User: A phenylalanine on a helix sits beside a largely hydrophobic sheet in my target, an archaeal DUF424 domain-containing protein. What does a nanobody need to bind there?

Target: MALILKLHKTADSRKLVCVTDSDLLGKVFEDGSKQLDFSSAFYNGEEAGEDLIGKHVRSCYIAIFSGTEAVTLGLRLGAIEKENVLVVKGVPQGQCLVLNAVFR

Starting nanobody: EVQLVESGGGLVQPGRSLTLSCAASGFTFGIGFSGWYRQAPGKQRELVAAIGFRVTGYADSVKGRFTISRDNAKNSIYLQMNSLRPEDTALYYCARFVMRGGNLEFVWGQGTQVTVSS

Model: That is target Phe42, which meets binder Ile31, Met99 and Leu104. The binder's CDR1 and CDR2 loops cover target strand residues including Ile62, Ile64, Gln95 and Leu97, while CDR3 reaches target Thr10 and Ala11. Numbering is sequential along each chain, with no antibody scheme. All structures and binding changes here are computed predictions, not observations. Each round makes replacements in the template, the best binder so far.

User: The first round changes Phe33 to Tyr and Met99 to Ala. Phe33 lies against target Ile62, Ile64, Gln95 and Leu97, and Met99 against Phe42. Does binding improve?

Model: No, predicted binding declines sharply, and the variant cannot be placed reliably. A hydroxyl may be costly in that greasy patch, and alanine may fall short of target Phe42.

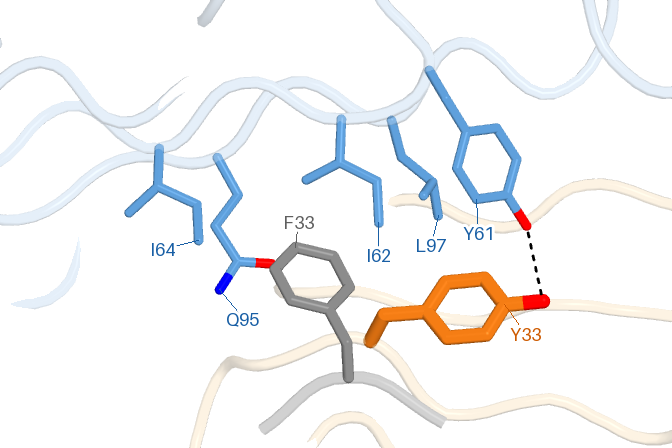
Phe33 to Tyr, with the old side chain gray, the new one orange, and target residues including Ile62, Ile64 and Leu97 blue. Dashes in these pictures mark polar contacts in a single prediction; the text follows the consensus of the predictions, so the two can differ.

User: In CDR2, Phe53 contacts target Lys34 and Leu86 and hydrogen-bonds through its backbone to Gln95; Val55 contacts target Asn84, Gln95 and Leu97. How do Phe53 to Tyr and Val55 to Gln change binding?

Model: They erode predicted binding and leave the pose uncertain. Polar glutamine may suit target Leu97 less well than valine does.

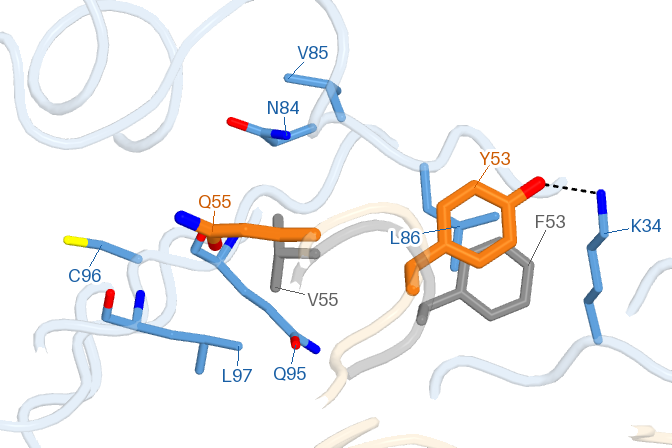
Phe53 to Tyr and Val55 to Gln, near target Lys34, Leu86, Gln95 and Leu97.

User: Ile51 only grazes target Leu97, and Tyr58 target Leu99. Should Ile51 to Met with Tyr58 to Trp enhance or reduce affinity?

Model: They are expected to reduce it greatly. No dependable pose emerges, and such slight original contacts do not explain the loss.

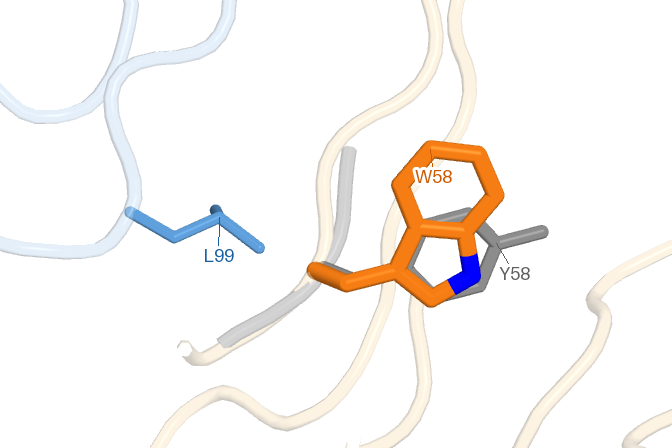
Tyr58 to Trp beside target Leu99, overlaid on the template's pose.

User: Ile31 rests on target Phe42, and Gly52 brushes target Gln95. Would Ile31 to Glu with Gly52 to Val bind less well than the template?

Model: Yes, far less well in the prediction, with no settled placement. Glutamate may put a charge against the ring, or valine may crowd the target's strand.

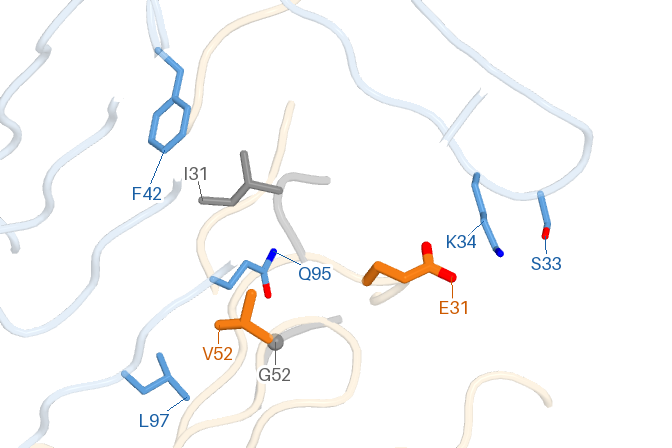
Ile31 to Glu and Gly52 to Val near target Phe42 and Gln95, overlaid on the template's pose.

User: Gly57 lightly touches target Leu97 and Leu99, while Phe106 in CDR3 covers target Thr10 and Ala11. Do Gly57 to Leu and Phe106 to Ser undermine the template?

Model: Yes, predicted binding suffers badly. The geometry is unresolved, but leucine may lack room, and serine gives up a broad packing surface.

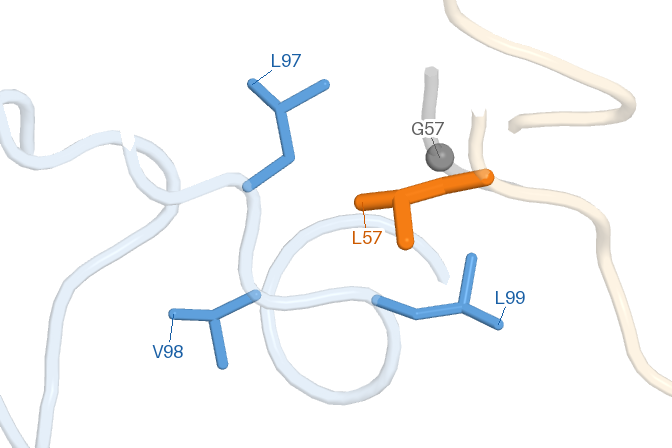
Gly57 to Leu, with target Leu97, Val98 and Leu99.

User: Take Gly52 to Arg, at the edge of target Gln95, with Val55 to Gln, over target Asn84, Gln95 and Leu97. Is binding improved?

Model: No, it is predicted to fall steeply, without a trustworthy pose. Both variants replacing Gly52 fare poorly, hinting at little space there.

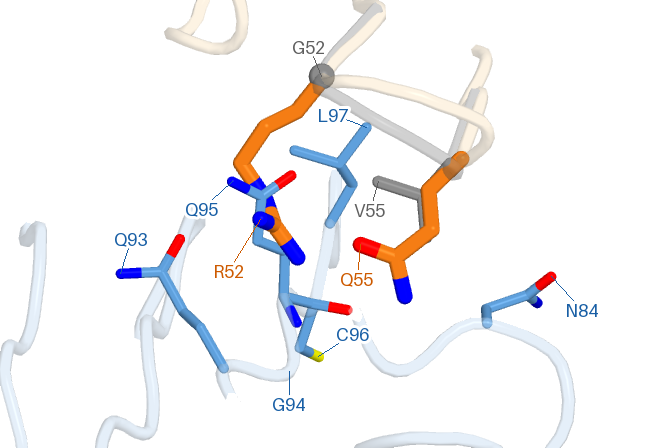
Gly52 to Arg and Val55 to Gln near target Asn84, Gln95 and Leu97, overlaid on the template's pose.

User: What is the effect of Ile31 to Arg with Val55 to Gly, where the old side chains meet target Phe42 and the Leu97 patch respectively?

Model: Modelled binding erodes severely, and the placement is unclear. Each replacement removes a branched hydrophobic side chain, so lost packing is a plausible cause.

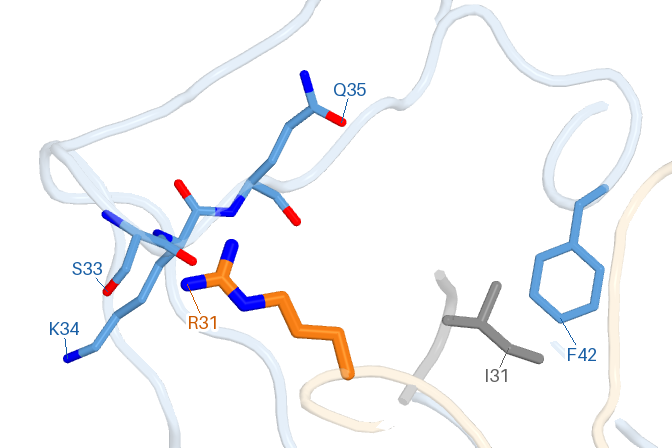
Ile31 to Arg near target Lys34 and Phe42, overlaid on the template's pose.

User: In CDR3, Met99 leans on target Phe42 and Gly102 skims target Ala41. Are Met99 to Phe and Gly102 to Met enhancing or reducing?

Model: They are expected to be strongly reducing. Extra bulk may crowd the target's helix, though no reliable structure supports that guess. The starting nanobody remains the template.

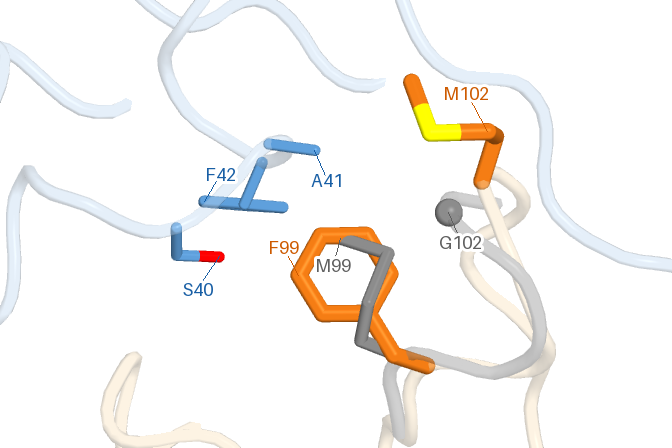
Met99 to Phe and Gly102 to Met, with target Ser40, Ala41 and Phe42.

User: Phe53 sits against target Lys34 and Leu86, and Phe106 against target Thr10 and Ala11. Would Phe53 to Tyr with Phe106 to Tyr bind less well?

Model: No, it is predicted to bind better, and becomes the template. Tyr106 keeps its packing and adds a hydrogen bond to the backbone of target Ala11. Tyr53 retains target Leu86 and the bond to Gln95, but leaves Lys34. Binder Ile31 and Arg54 gain hydrogen bonds to target Gln95 and Glu83 respectively. Adding polar bonds while keeping both rings probably helps. Since Tyr53 is tolerated here, suspicion for the second round falls on Gln55.

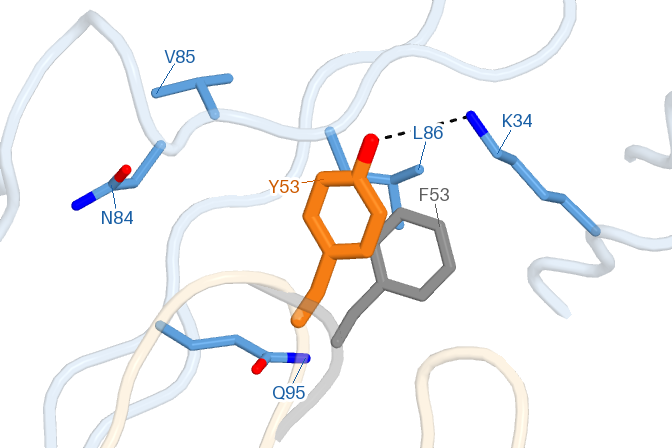
Phe53 to Tyr, with target Lys34, Leu86 and Gln95.

User: Met99 now contacts target His8, Ala41 and Phe42, while Asn103 has no steady partner. Do Met99 to Glu and Asn103 to Glu undermine this template?

Model: No, they build on it with a large predicted gain, and both carry forward. Glu99 lies against target Ser40 and Phe42, and Glu103 just reaches target His8 and Phe42. Binder Leu47 gains a backbone hydrogen bond to target Asp12, and binder Leu104 takes over from Phe97 on target Leu16. Neither glutamate shows a salt bridge, so their own contacts do not explain the size of the gain.

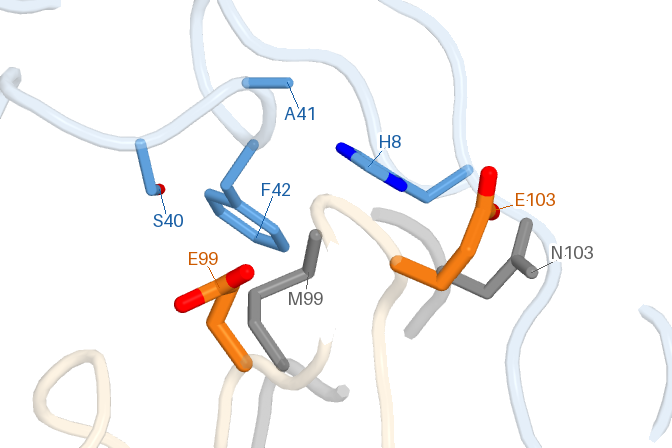
Met99 to Glu and Asn103 to Glu, with target His8, Ser40 and Phe42.

User: Phe33 spans target Ile62, Ile64, Gln95 and Leu97, and Tyr58 grazes target Leu99. Does Phe33 to Ile with Tyr58 to Ser improve binding?

Model: Yes, computed binding improves, making this the template. Ile33 keeps only target Ile64, and Ser58 brushes target Val98 and Leu99. Binder Ala50 shifts from target Leu97 to Leu99, and binder Asp60 gains a hydrogen bond to target Asn100. Smaller side chains may let the surfaces settle together, though neither replacement can be credited alone.

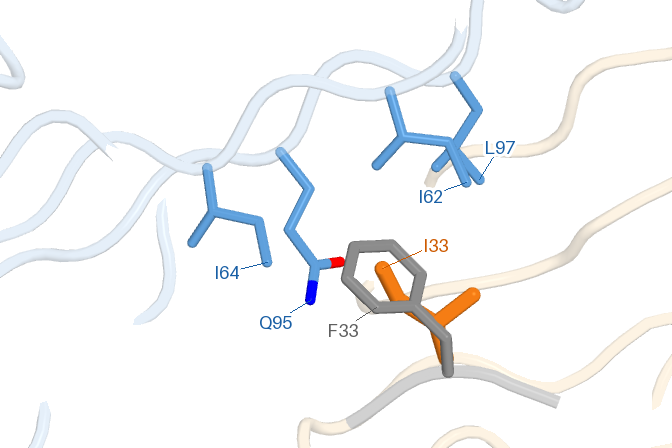
Phe33 to Ile, with target Ile62, Ile64, Gln95 and Leu97.

User: Gly32 and Gly52 both skim target Gln95, and Gly52 also Leu97. What do Gly32 to Asp and Gly52 to Asn do?

Model: They erode predicted binding heavily. Asn52 presses on target Gln95 and Leu97, but Asp32 finds no stable partner. Binder Phe29, Ile33 and Tyr37 lose target Lys34, Ile64 and Ala11 respectively, suggesting that filling these glycine positions unseats the binder.

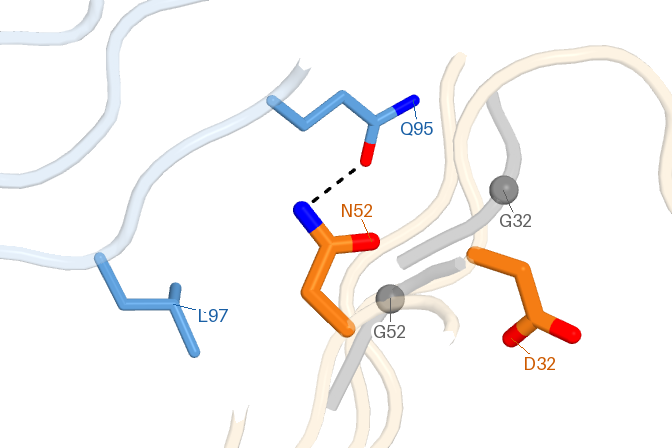
Gly52 to Asn and Gly32 to Asp, with target Gln95 and Leu97.

User: Consider Gly32 to Thr, close to target Gln95, and Gly57 to Trp, close to target Leu97 and Leu99. Is affinity enhanced or reduced?

Model: It is expected to be much reduced. Trp57 lies on target Leu97 and Val98, Thr32 makes no lasting contact, and binder Tyr37 leaves target Ala11 and Asp12. The large ring may gain local packing by displacing the framework.

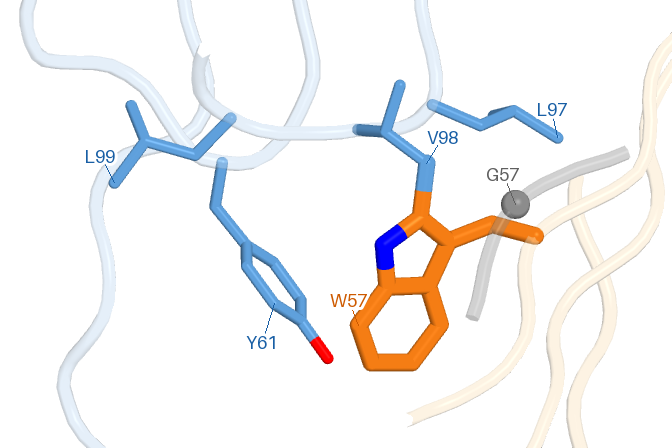
Gly57 to Trp, with target Tyr61, Leu97, Val98 and Leu99.

User: Val55 meets target Asn84 and Leu97; Tyr106 covers target Thr10 and Ala11, bonding to the latter. Would Val55 to Gln with Tyr106 to Glu bind less well?

Model: Yes, much less well as modelled. Yet Gln55 hydrogen-bonds to the backbone of target Gln95, and Glu106 keeps tyrosine's partners. Binder Tyr37 and Leu47 lose their contacts around target Asp12. Burying polar groups may cost more in shed water than their bonds repay.

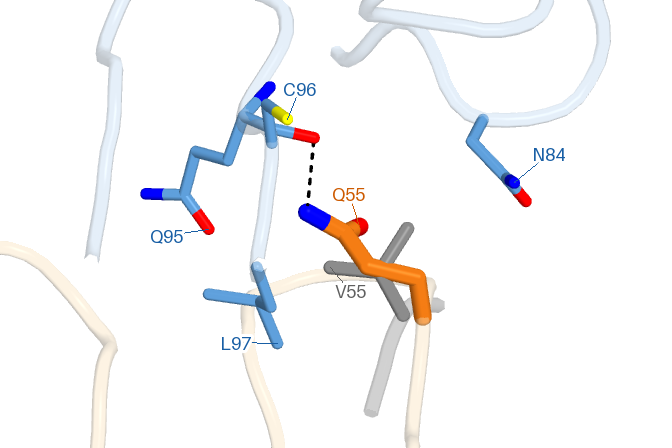
Val55 to Gln, with target Asn84, Gln95 and Leu97.

User: Glu103 lightly touches target His8 and Phe42, and Tyr106 holds target Thr10 and Ala11. Do Glu103 to Thr and Tyr106 to Asp undermine binding?

Model: Yes, predicted binding weakens. Thr103 makes the same faint contacts, while Asp106 keeps the bond to target Ala11 but loses Thr10. The bond alone seems a poor substitute for a ring.

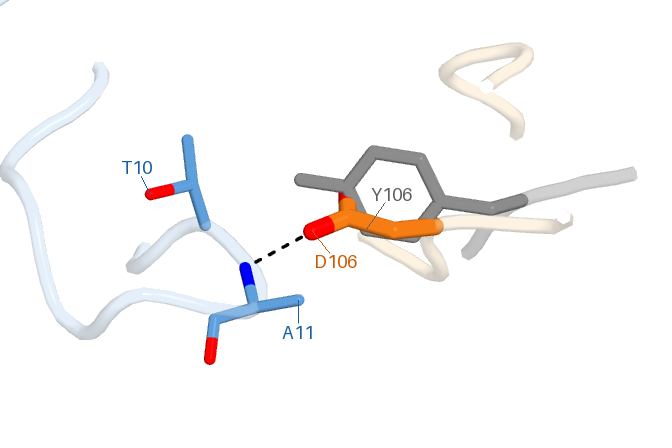
Tyr106 to Asp, with target Thr10 and Ala11.

User: Ile33 rests on target Ile64, and Thr56 brushes target Leu97. Does Ile33 to Trp with Thr56 to Val improve on the template?

Model: No, computed binding drops sharply. Trp33 reaches target Ile62, Gln95 and Leu97 instead of Ile64, and Val56 stays marginal. Binder Phe29 loses target Lys34 and Gln35, and binder Ile31 loses target Phe42, so tryptophan may push CDR1 out of place.

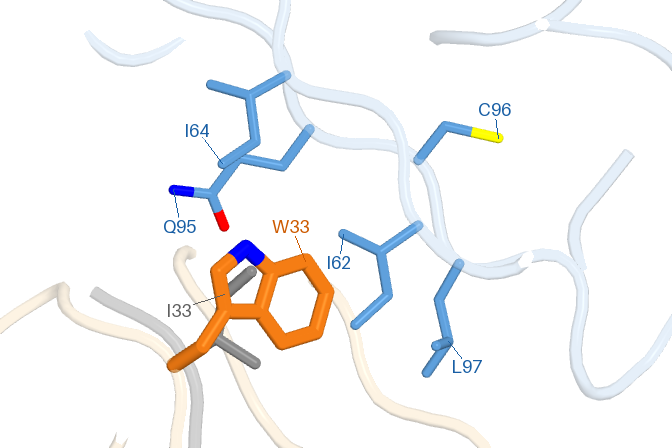
Ile33 to Trp, with target Ile62, Ile64, Gln95 and Leu97.

User: Ala50 contacts target Leu99, and binder Phe97 contacts target Leu16 and Ile62 in this template. How do Ala50 to Ser and Phe97 to Ile affect binding?

Model: They are predicted to erode it. Ser50 keeps target Leu99 and hydrogen-bonds to Tyr61, but Ile97 scarcely reaches target Ile62 and misses Leu16. The new bond probably cannot offset the lost aromatic packing.

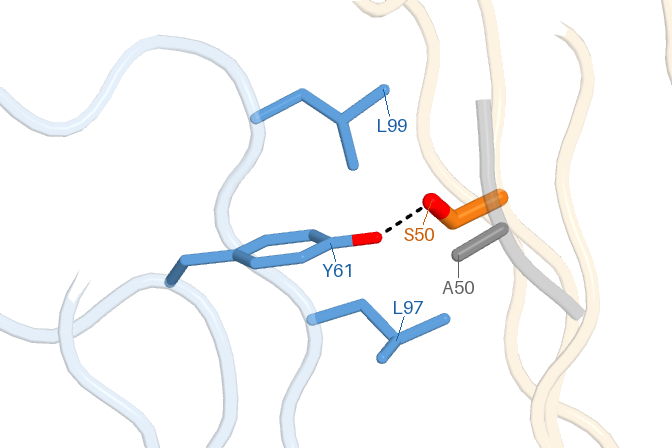
Ala50 to Ser, with target Tyr61, Leu97 and Leu99.

User: Gly57 skims target Leu97 and Leu99, while Leu104 nestles among target His8, Thr10, Leu16 and Phe42. Should Gly57 to Arg with Leu104 to Lys raise or lower affinity?

Model: They are expected to lower it greatly. Arg57 stretches along target Leu97, Val98 and Leu99, but Lys104 has no consistent contact, and binder Ile31 also leaves target Phe42. A charged amine likely prefers water to that partly hydrophobic niche.

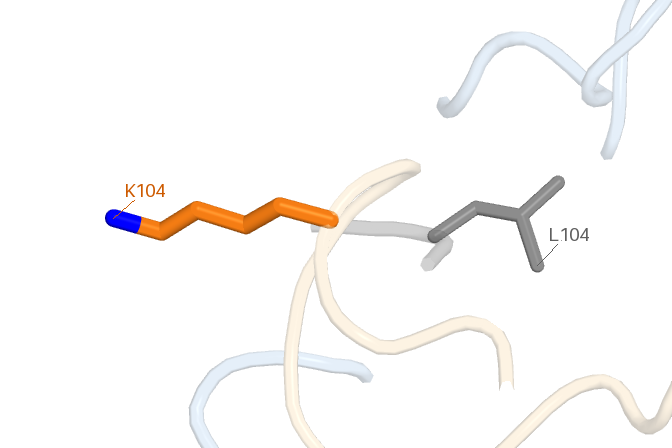
Leu104 to Lys, with the template laid onto the new pose and no target residue near enough to draw.

User: Which design ranks highest overall?

Model: The template from the eleventh round, carrying Ile33, Tyr53, Ser58, Glu99, Glu103 and Tyr106. It is predicted to bind far better than the start, with a confidently modelled interface.

Its sequence: EVQLVESGGGLVQPGRSLTLSCAASGFTFGIGISGWYRQAPGKQRELVAAIGYRVTGSADSVKGRFTISRDNAKNSIYLQMNSLRPEDTALYYCARFVERGGELEYVWGQGTQVTVSS

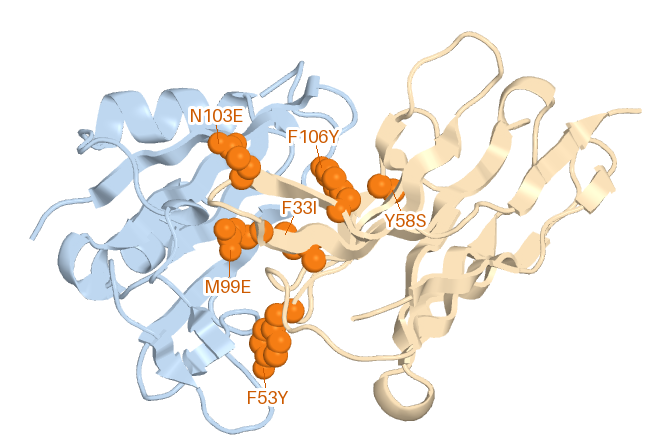
The final complex, with the target pale blue, the binder pale orange and side chains that differ from the start as orange spheres.

User: What does this target want from a binder?

Model: The predictions favor hydrophobic packing edged by backbone hydrogen bonds, though paired replacements make each position's role an inference. Binder Ile31 and Leu104 supply aliphatic side chains for target Phe42, and binder Phe97 a ring for target Leu16 and Ile62. Compact Ile33, Ala50 and Val55 suit target Ile64, Leu99 and Leu97 respectively. Binder Tyr53 and Tyr106 combine aromatic packing with bonds to target Gln95 and Ala11. Glutamates at binder positions 99 and 103 are favored together, for unclear reasons.

On the binder, the predictions argue against charge at 31 or 104, tyrosine or tryptophan at 33, glutamine or glycine at 55, and losing the ring at 97 or 106. They also favor keeping glycine at 32, 52 and 57, where every variant with a larger side chain fares far worse, even when it adds contacts.